Biochemist: The target is the ribosomal-processing cysteine protease Prp from Lactobacillus equicursoris: MIKVRMKKSKNKVVLQASGHAMQAPKGQDIVCAAFSILWQHTLYNCNDAEERQDGQVDRITIPLRTENNLALCRAFHRSVEVLAGQYPDNLEFDYEQE

The starting antibody Fv, numbered sequentially along each chain (H: heavy, L: light, target residues unprefixed), is: VH: QVQLQESGPGLVKPSETLSLTCTVSGGSISGSNNYWGWIRQPPGKGLEWIGSILSFGTTLYNPSLKSRVTISVDTSKNQFSLKMNSMTAADTAVYYCARIFKAKTSSGGSTALLAFDYWGQGTLVTVSS VL: QSALTQPPSVSGAPGQRVAISCTGSSAGVLGGSVIHWYQQLPRTAPKLLIYGKDKRPSGVPDRFSGSQSGTSASLVITGLQPEDEADYFCQSIDIALMALVFGTGTKVTVL

This is the structural model for those sequences.
């Protein structure tokens, strides 16, 4: 089970993910692969994004001071909602706004 | 209880723009737990998802309609809206607004399943010259 | 093109069991994909009947049940009642299209 949280504040987004080191049954490796690419794509393409690992939790902090980062955060939000909505047994997503 | 009501013209001329509004009562349109959608149904036919608006201004649109659809929120009026350009007779349908269902997770949070739990009554839009 | 295919109609006598299938194309449907179900009574808006394959919202009678295996899902109505005469739609997500997709719809007739 991959657990993802997106926390939006006025000037940044924080993405958190856990459980994507995969003990997946057959057919669930695809969900893990799709999420991993979505995660890395967002990290790589957002200006000044920083990733940290806090134990079993991975975290990306993304400043929202550019239109590039805003657009990519919205793309992440859209894509992860679709993925979690289709496969809720494999991926849970929770959105929070400060 | 959350209630939704569609409003807008019942008749639109070909090539013109449809503008519909959904008024939300009994709850707030804004907030991290509230996502919204538009669905249509041609008379005697099935359901077609048009698009949804999530928090943070994130939109998701049916690819077949995306080039001519805009969904937006007006938090001051507790409303969300649909604009659809270049209407044709094929767009004649009952238009519904709806709320996206949130299910509780095992950890006590909630997740959107991109299904719809509350629907408006629907409004018929006829495209006719 | 992805579609969710349902039989156009099914029928049964009061008290009987009816089943409605929902079958996805191979594109965009994977093992573990979730299907939702809606009931649409005549001249009314759809109502969420089953979510997450097999879960009922509050207020939906337990004679309605859902199941899913592979690319196919089923809605079962046991103890069929005259008020169950309606259209039923499945719904899921086609991730290749990034779209919500409704099934073709099934008319249930109570004889």
């Amino acid at each position: 089970m991959i657990k993802v949280r997106m926390k939006k504040s006025k000037n940044k987004v924080v993405l958190q993910a856990s459980g994507h080191a995969m003990q997946a049954p057959k057919g669930q490796d695809i969900v893990c692969a799709a999420f991993s690419i979505l995660w890395q794509h967002t990290l790589y393409n957002c200006n000044d994004a920083e990733e940290r690992q806090d134990g079993q939790v991975d975290r990306i902090t993304i400043p929202l001071r550019t239109e590039n980062n805003l657009a990519l955060c919205r793309a992440f939000h859209r894509s992860v909602e679709v993925l979690a909505g289709q496969y809720p047994d494999n991926l849970e997503f929770d959105y929070e706004q400060e | 209880q959350v209630q939704l009501q569609e409003s807008g013209p019942g008749l639109v001329k070909p090539s013109e723009t449809l503008s519909l509004t959904c008024t939300v009562s009994g709850g707030s349109i804004s907030g991290s737990n509230n996502y919204w959608g538009w669905i249509r149904q041609p008379p005697g036919k099935g359901l077609e998802w048009i698009g949804s608006i999530l928090s943070f201004g994130t939109t998701l649109y049916n690819p077949s309609l995306k080039s001519r659809v805009t969904i937006s929120v007006d938090t001051s009026k507790n409303q969300f809206s649909l604009k659809m350009n270049s209407m044709t007779a094929a767009d004649t349908a009952v238009y519904y607004c709806a709320r996206i269902f949130k299910a509780k997770t095992s950890s006590g949070g909630s997740t959107a399943l991109l299904a719809f739990d509350y629907w408006g009554q629907g409004t018929l839009v006829t495209v006719s010259s | 093109q992805s579609a969710l295919t349902q039989p156009p109609s099914v029928s049964g006598a009061p008290g009987q069991r009816v089943a409605i299938s929902c079958t996805g194309s191979s594109a965009g449907v994977l093992g573990g994909s979730v299907i939702h179900w809606y009931q649409q009574l005549p001249r009314t808006a759809p109502k969420l009947l089953i979510y997450g394959k097999d879960k009922r919202p509050s207020g939906v009678p337990d004679r309605f049940s859902g199941s899913q295996s592979g690319t196919s899902a089923s809605l079962v109505i046991t103890g069929l009642q005259p008020e169950d005469e309606a259209d039923y739609f499945c719904q899921s997500i086609d991730i290749a299209l990034m779209a919500l997709v409704f099934g073709t719809g099934t008319k249930v007739t109570v004889l």

Structural biologist: All structures and binding outcomes here are predicted rather than measured.

Biochemist: Does binding survive H:S32→R/H:L114→A intact?

Structural biologist: No, it is predicted to weaken. In CDR-H1, arginine trades contact with Y95 for a salt bridge to D94, but sits near the positive R5. In CDR-H3, the short alanine loses leucine's hydrophobic contact with V82. Either mutation could be responsible.

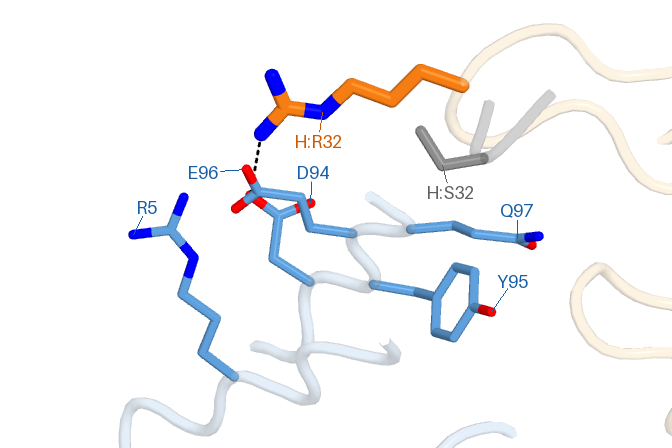
H:S32→R near R5, D94 and Y95, with the old side chain gray, the new orange and target residues blue. Only one of the repeated predictions is pictured each time, with dashes for its possible hydrogen bonds; a bond that most other predictions lack is treated as absent in the text.

Biochemist: Does H:F56→W/L:M98→D strengthen or weaken the complex?

Structural biologist: It greatly weakens the modelled complex. H:F56 in CDR-H2 nestles among residues including M6, L70, R74 and Y95, while L:M98 in CDR-L3 lies against R78, S79 and V82. This candidate cannot be placed reliably, so crowding by tryptophan or burial of aspartate's charge remains conjecture.

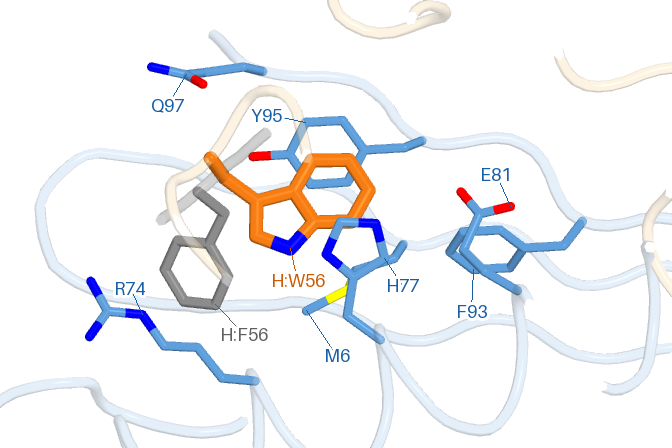
H:F56→W laid onto the earlier pose, near M6, R74 and Y95.

Biochemist: With H:G109→F/L:I95→V, would you call the result a stronger or weaker binder?

Structural biologist: Stronger, by prediction, and it becomes the reference, our best design so far. Glycine in CDR-H3 only grazes D94, whereas phenylalanine spreads across the strand residues K3, R5, E92, F93 and D94, and its loop neighbours gain hydrogen bonds. Valine in CDR-L3 touches less than isoleucine, so the ring probably supplies the gain.

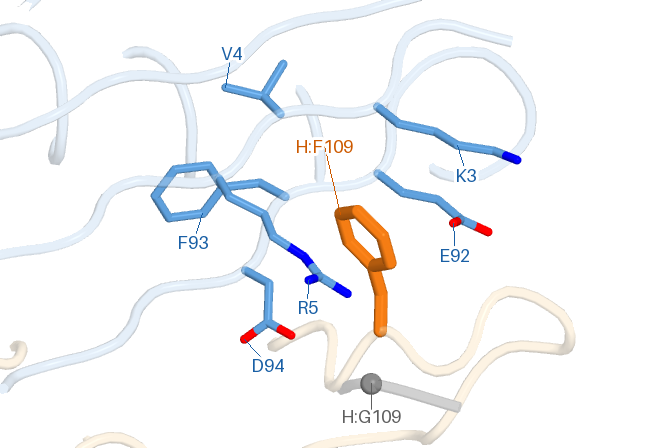
H:G109→F beside K3, R5, E92 and D94.

Biochemist: Does H:N33→Y/H:T105→S weaken the interaction?

Structural biologist: No, the computed interaction is essentially unaffected, and the reference stays. Tyrosine in CDR-H1 reaches the backbone of Q97 with a hydrogen bond, while serine in CDR-H3 loses threonine's bond to E92. Gain and loss may cancel.

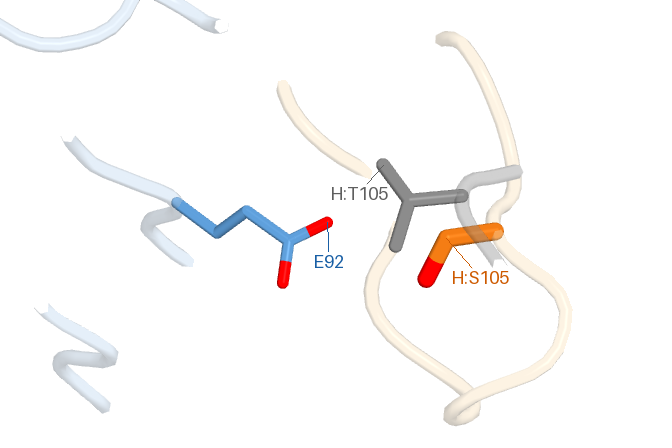
H:T105→S beside E92.

Biochemist: Where does H:Y35→N/H:F109→Y land relative to the reference?

Structural biologist: On par in the predictions, so neither is kept. Asparagine in CDR-H1 gives up hydrogen bonds to H77 and E81. Tyrosine at H:109 covers phenylalanine's patch plus V4, suggesting that either aromatic ring suits these strands.

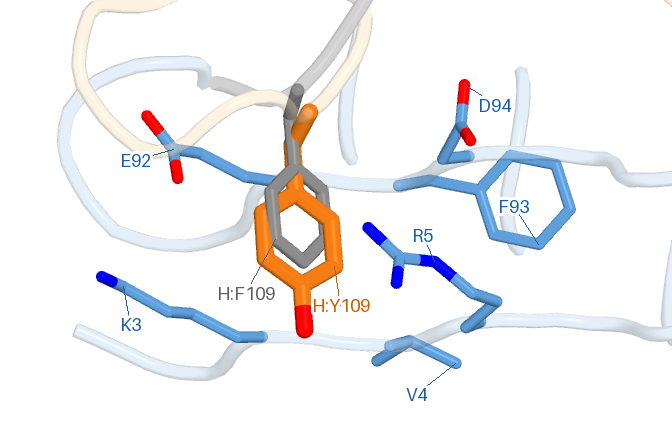
H:F109→Y beside V4, R5 and F93.

Biochemist: Does binding hold up under H:S110→N/L:G32→A?

Structural biologist: Yes, predicted binding is intact, and the reference stands. H:110 bonds to D94 through its backbone, which asparagine can also do. In CDR-L1, alanine merely brushes Q86 and Y87, as glycine does.

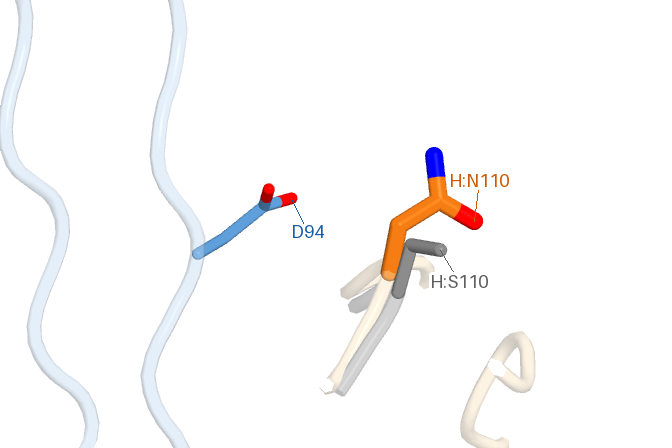
H:S110→N beside D94.

Biochemist: Is the complex strengthened or weakened by H:G57→D/L:L30→G?

Structural biologist: Strengthened in the model, making this the reference. Where glycine only skims R74, aspartate in CDR-H2 bonds to it through the backbone and forms a salt bridge with K8, although H:F56 loses some packing. Neither residue at L:30 contacts the target consistently, but an indirect effect on CDR-L1 remains possible.

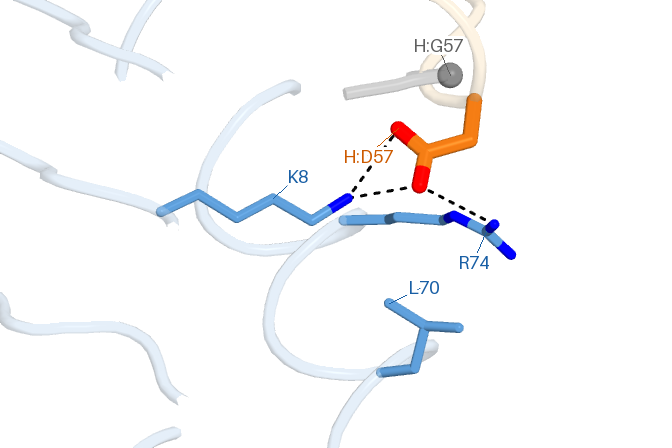
H:G57→D near K8, L70 and R74.

Biochemist: Does H:S107→R/H:L113→S loosen the interaction?

Structural biologist: Yes, predicted binding falls sharply. H:S107 hydrogen-bonds to K3 and E92; arginine forfeits both and brings positive charge close to R5. H:T105 also loses E92. H:113 is only marginally in contact before and after, so arginine is the likelier cause.

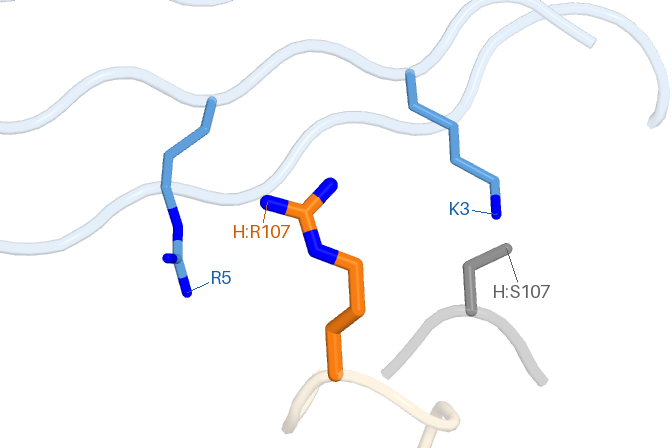
H:S107→R near K3 and R5, with the old binder laid onto the new pose.

Biochemist: How does H:L60→E/H:S110→N compare with the reference?

Structural biologist: It is predicted to fall below it. Leucine in CDR-H2 rests against R78 and V82, while glutamate keeps only R78. H:L114 and L:V95 lose V82 too. Since H:S110→N retains its backbone bond and appears tolerated earlier, I suspect the charge beside hydrophobic V82.

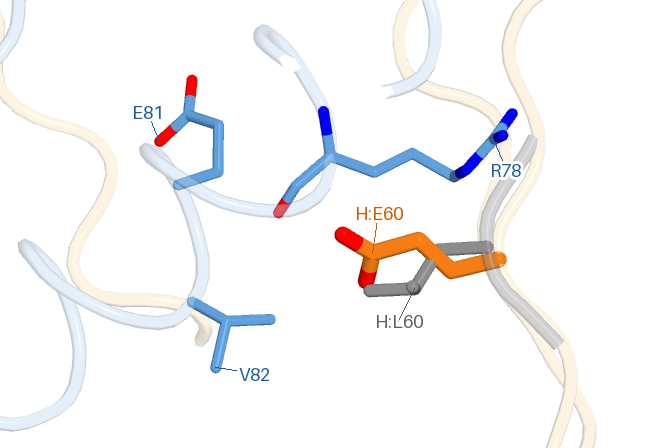
H:L60→E near R78, E81 and V82.

Biochemist: Does binding come through H:F109→K/L:M98→I intact?

Structural biologist: No, it is expected to be far weaker. Lysine retains only D94 from the ring's broad patch and approaches the like-charged R5. Isoleucine keeps V82 but lacks methionine's reach to R78 and S79. Both plausibly hurt.

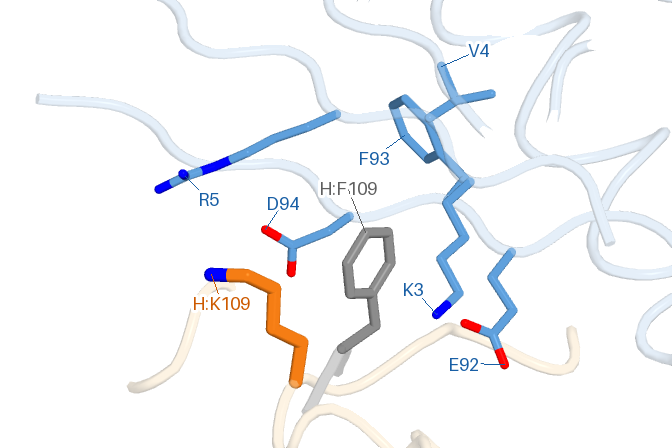
H:F109→K near R5, E92 and D94.

Biochemist: Does H:F109→G/L:V95→I tighten or loosen the complex?

Structural biologist: Restoring these starting residues loosens the modelled complex. Glycine leaves the strand patch uncovered, and H:S107 lets go of K3. Isoleucine meets V82 and L83 as valine now does, though without the backbone bond to Q86. The missing ring seems the larger loss.

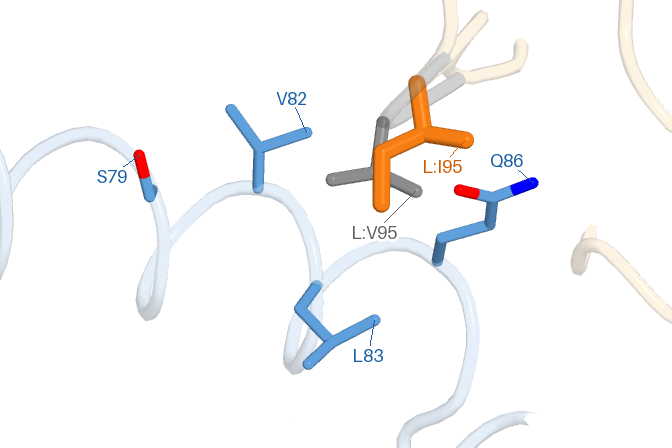
L:V95→I near V82, L83 and Q86.

Biochemist: Would H:T105→D/L:V34→F make a stronger or weaker binder?

Structural biologist: Weaker, according to the prediction. Aspartate replaces a hydrogen bond to E92 with a like charge beside it. Phenylalanine in CDR-L1 still meets P88, but valine's backbone bond to Q86 disappears. Neighbouring residues form new bonds to Q86, so repulsion may matter more.

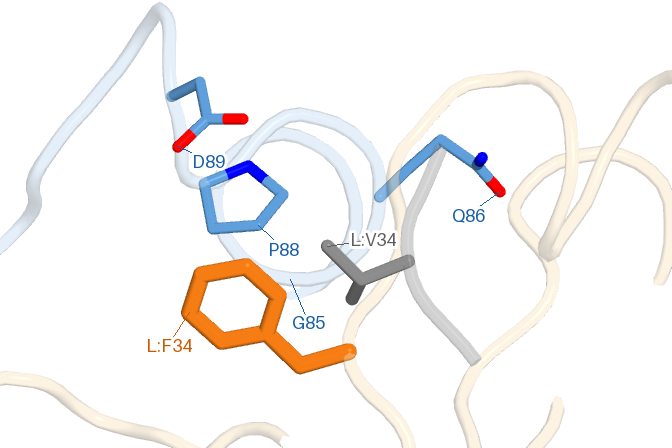
L:V34→F near Q86 and P88.

Biochemist: Does H:D57→Q/L:S33→M weaken the interaction?

Structural biologist: No, computed binding is about the same, and the reference stays. Glutamine loses the K8 salt bridge and methionine makes less contact with Q86 than serine, but H:F56 gains packing against M6, V13 and L70. That may compensate, and the bridge looks dispensable.

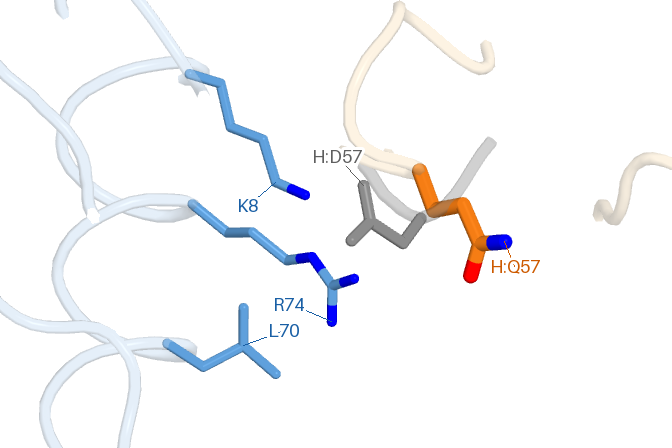
H:D57→Q near K8, L70 and R74.

Biochemist: Where does L:S33→N/L:M98→V stand against the reference?

Structural biologist: Far below it in predicted binding. Asparagine adds a hydrogen bond to Q86, but valine abandons R78 and S79 and scarcely reaches V82. Every candidate replacing L:M98 so far fares much worse, which implicates its long, flexible side chain, although each carries a second mutation.

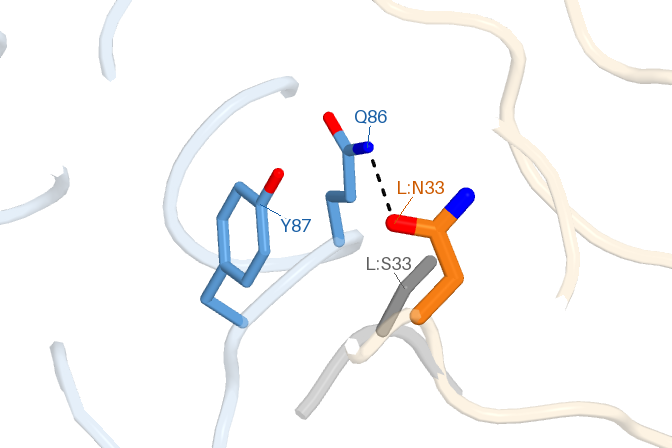
L:S33→N beside Q86 and Y87.

Biochemist: Does binding survive H:S32→H/H:S55→L intact?

Structural biologist: No, it weakens in the model. Neither serine nor histidine at H:32 holds a steady contact here, and leucine at H:55 lies against Y95 just as serine does. The contacts don't explain the decline.

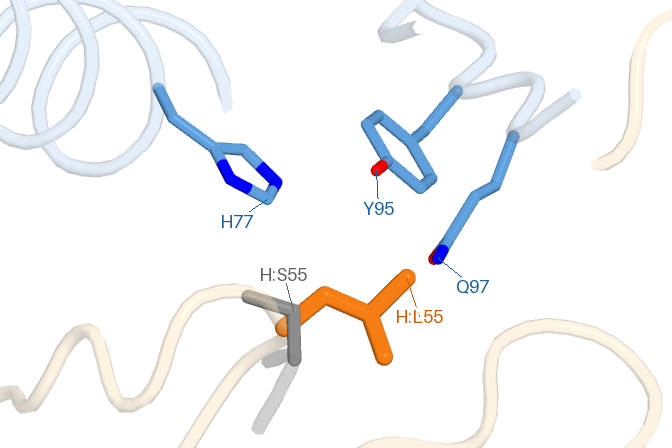
H:S55→L near H77, Y95 and Q97.

Biochemist: Does H:S55→P/L:G28→S strengthen or weaken the complex?

Structural biologist: It strengthens the predicted complex and becomes the reference. Proline keeps Y95 and adds packing and a backbone hydrogen bond with H77, which H:Y35 and H:L54 release. Next door, H:F56 regains M6, L70 and C73. L:28 has no consistent contact either way, so proline's rigid ring may be helping by shaping CDR-H2.

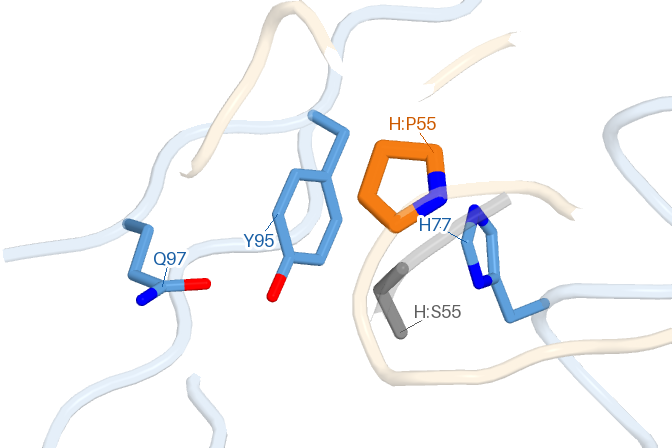
H:S55→P near H77, Y95 and Q97.

Biochemist: Which design is best overall?

Structural biologist: This last one, predicted to bind far better than the start. It carries H:S55→P/H:G57→D/H:G109→F and L:G28→S/L:L30→G/L:I95→V: VH: QVQLQESGPGLVKPSETLSLTCTVSGGSISGSNNYWGWIRQPPGKGLEWIGSILPFDTTLYNPSLKSRVTISVDTSKNQFSLKMNSMTAADTAVYYCARIFKAKTSSGFSTALLAFDYWGQGTLVTVSS VL: QSALTQPPSVSGAPGQRVAISCTGSSASVGGGSVIHWYQQLPRTAPKLLIYGKDKRPSGVPDRFSGSQSGTSASLVITGLQPEDEADYFCQSIDVALMALVFGTGTKVTVL

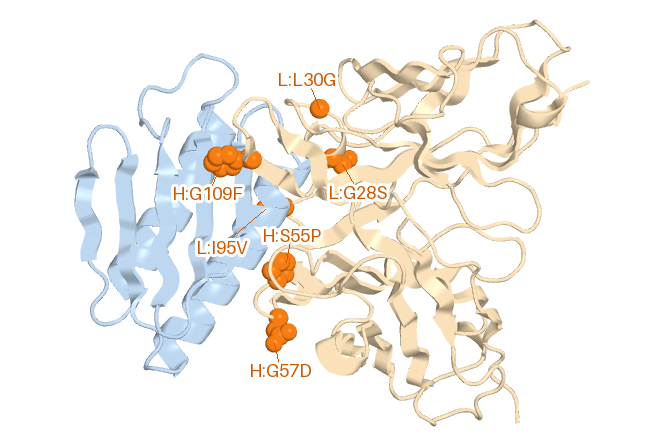
The final complex, target pale blue and binder pale orange, with side chains that differ from the start as orange spheres.

Biochemist: What does this target want from a binder?

Structural biologist: The mutations come in pairs, so individual roles are inferred. On the strands, the predictions favor an aromatic ring at H:109, supported by small hydroxyl side chains at H:105 and H:107 facing E92 and K3. Around R74, H77 and Y95, they favor phenylalanine at H:56 with proline at H:55.

The helical surface around V82 suits hydrophobic residues: leucines at H:60 and H:114, valine at L:95 and especially methionine at L:98. The light chain also holds Q86, largely through backbone hydrogen bonds.

The predictions argue against positive charge near R5, negative charge beside E92 or V82, and shorter side chains at L:98 or H:114. A new salt bridge or hydrogen bond is no assurance of improvement when packing is lost elsewhere.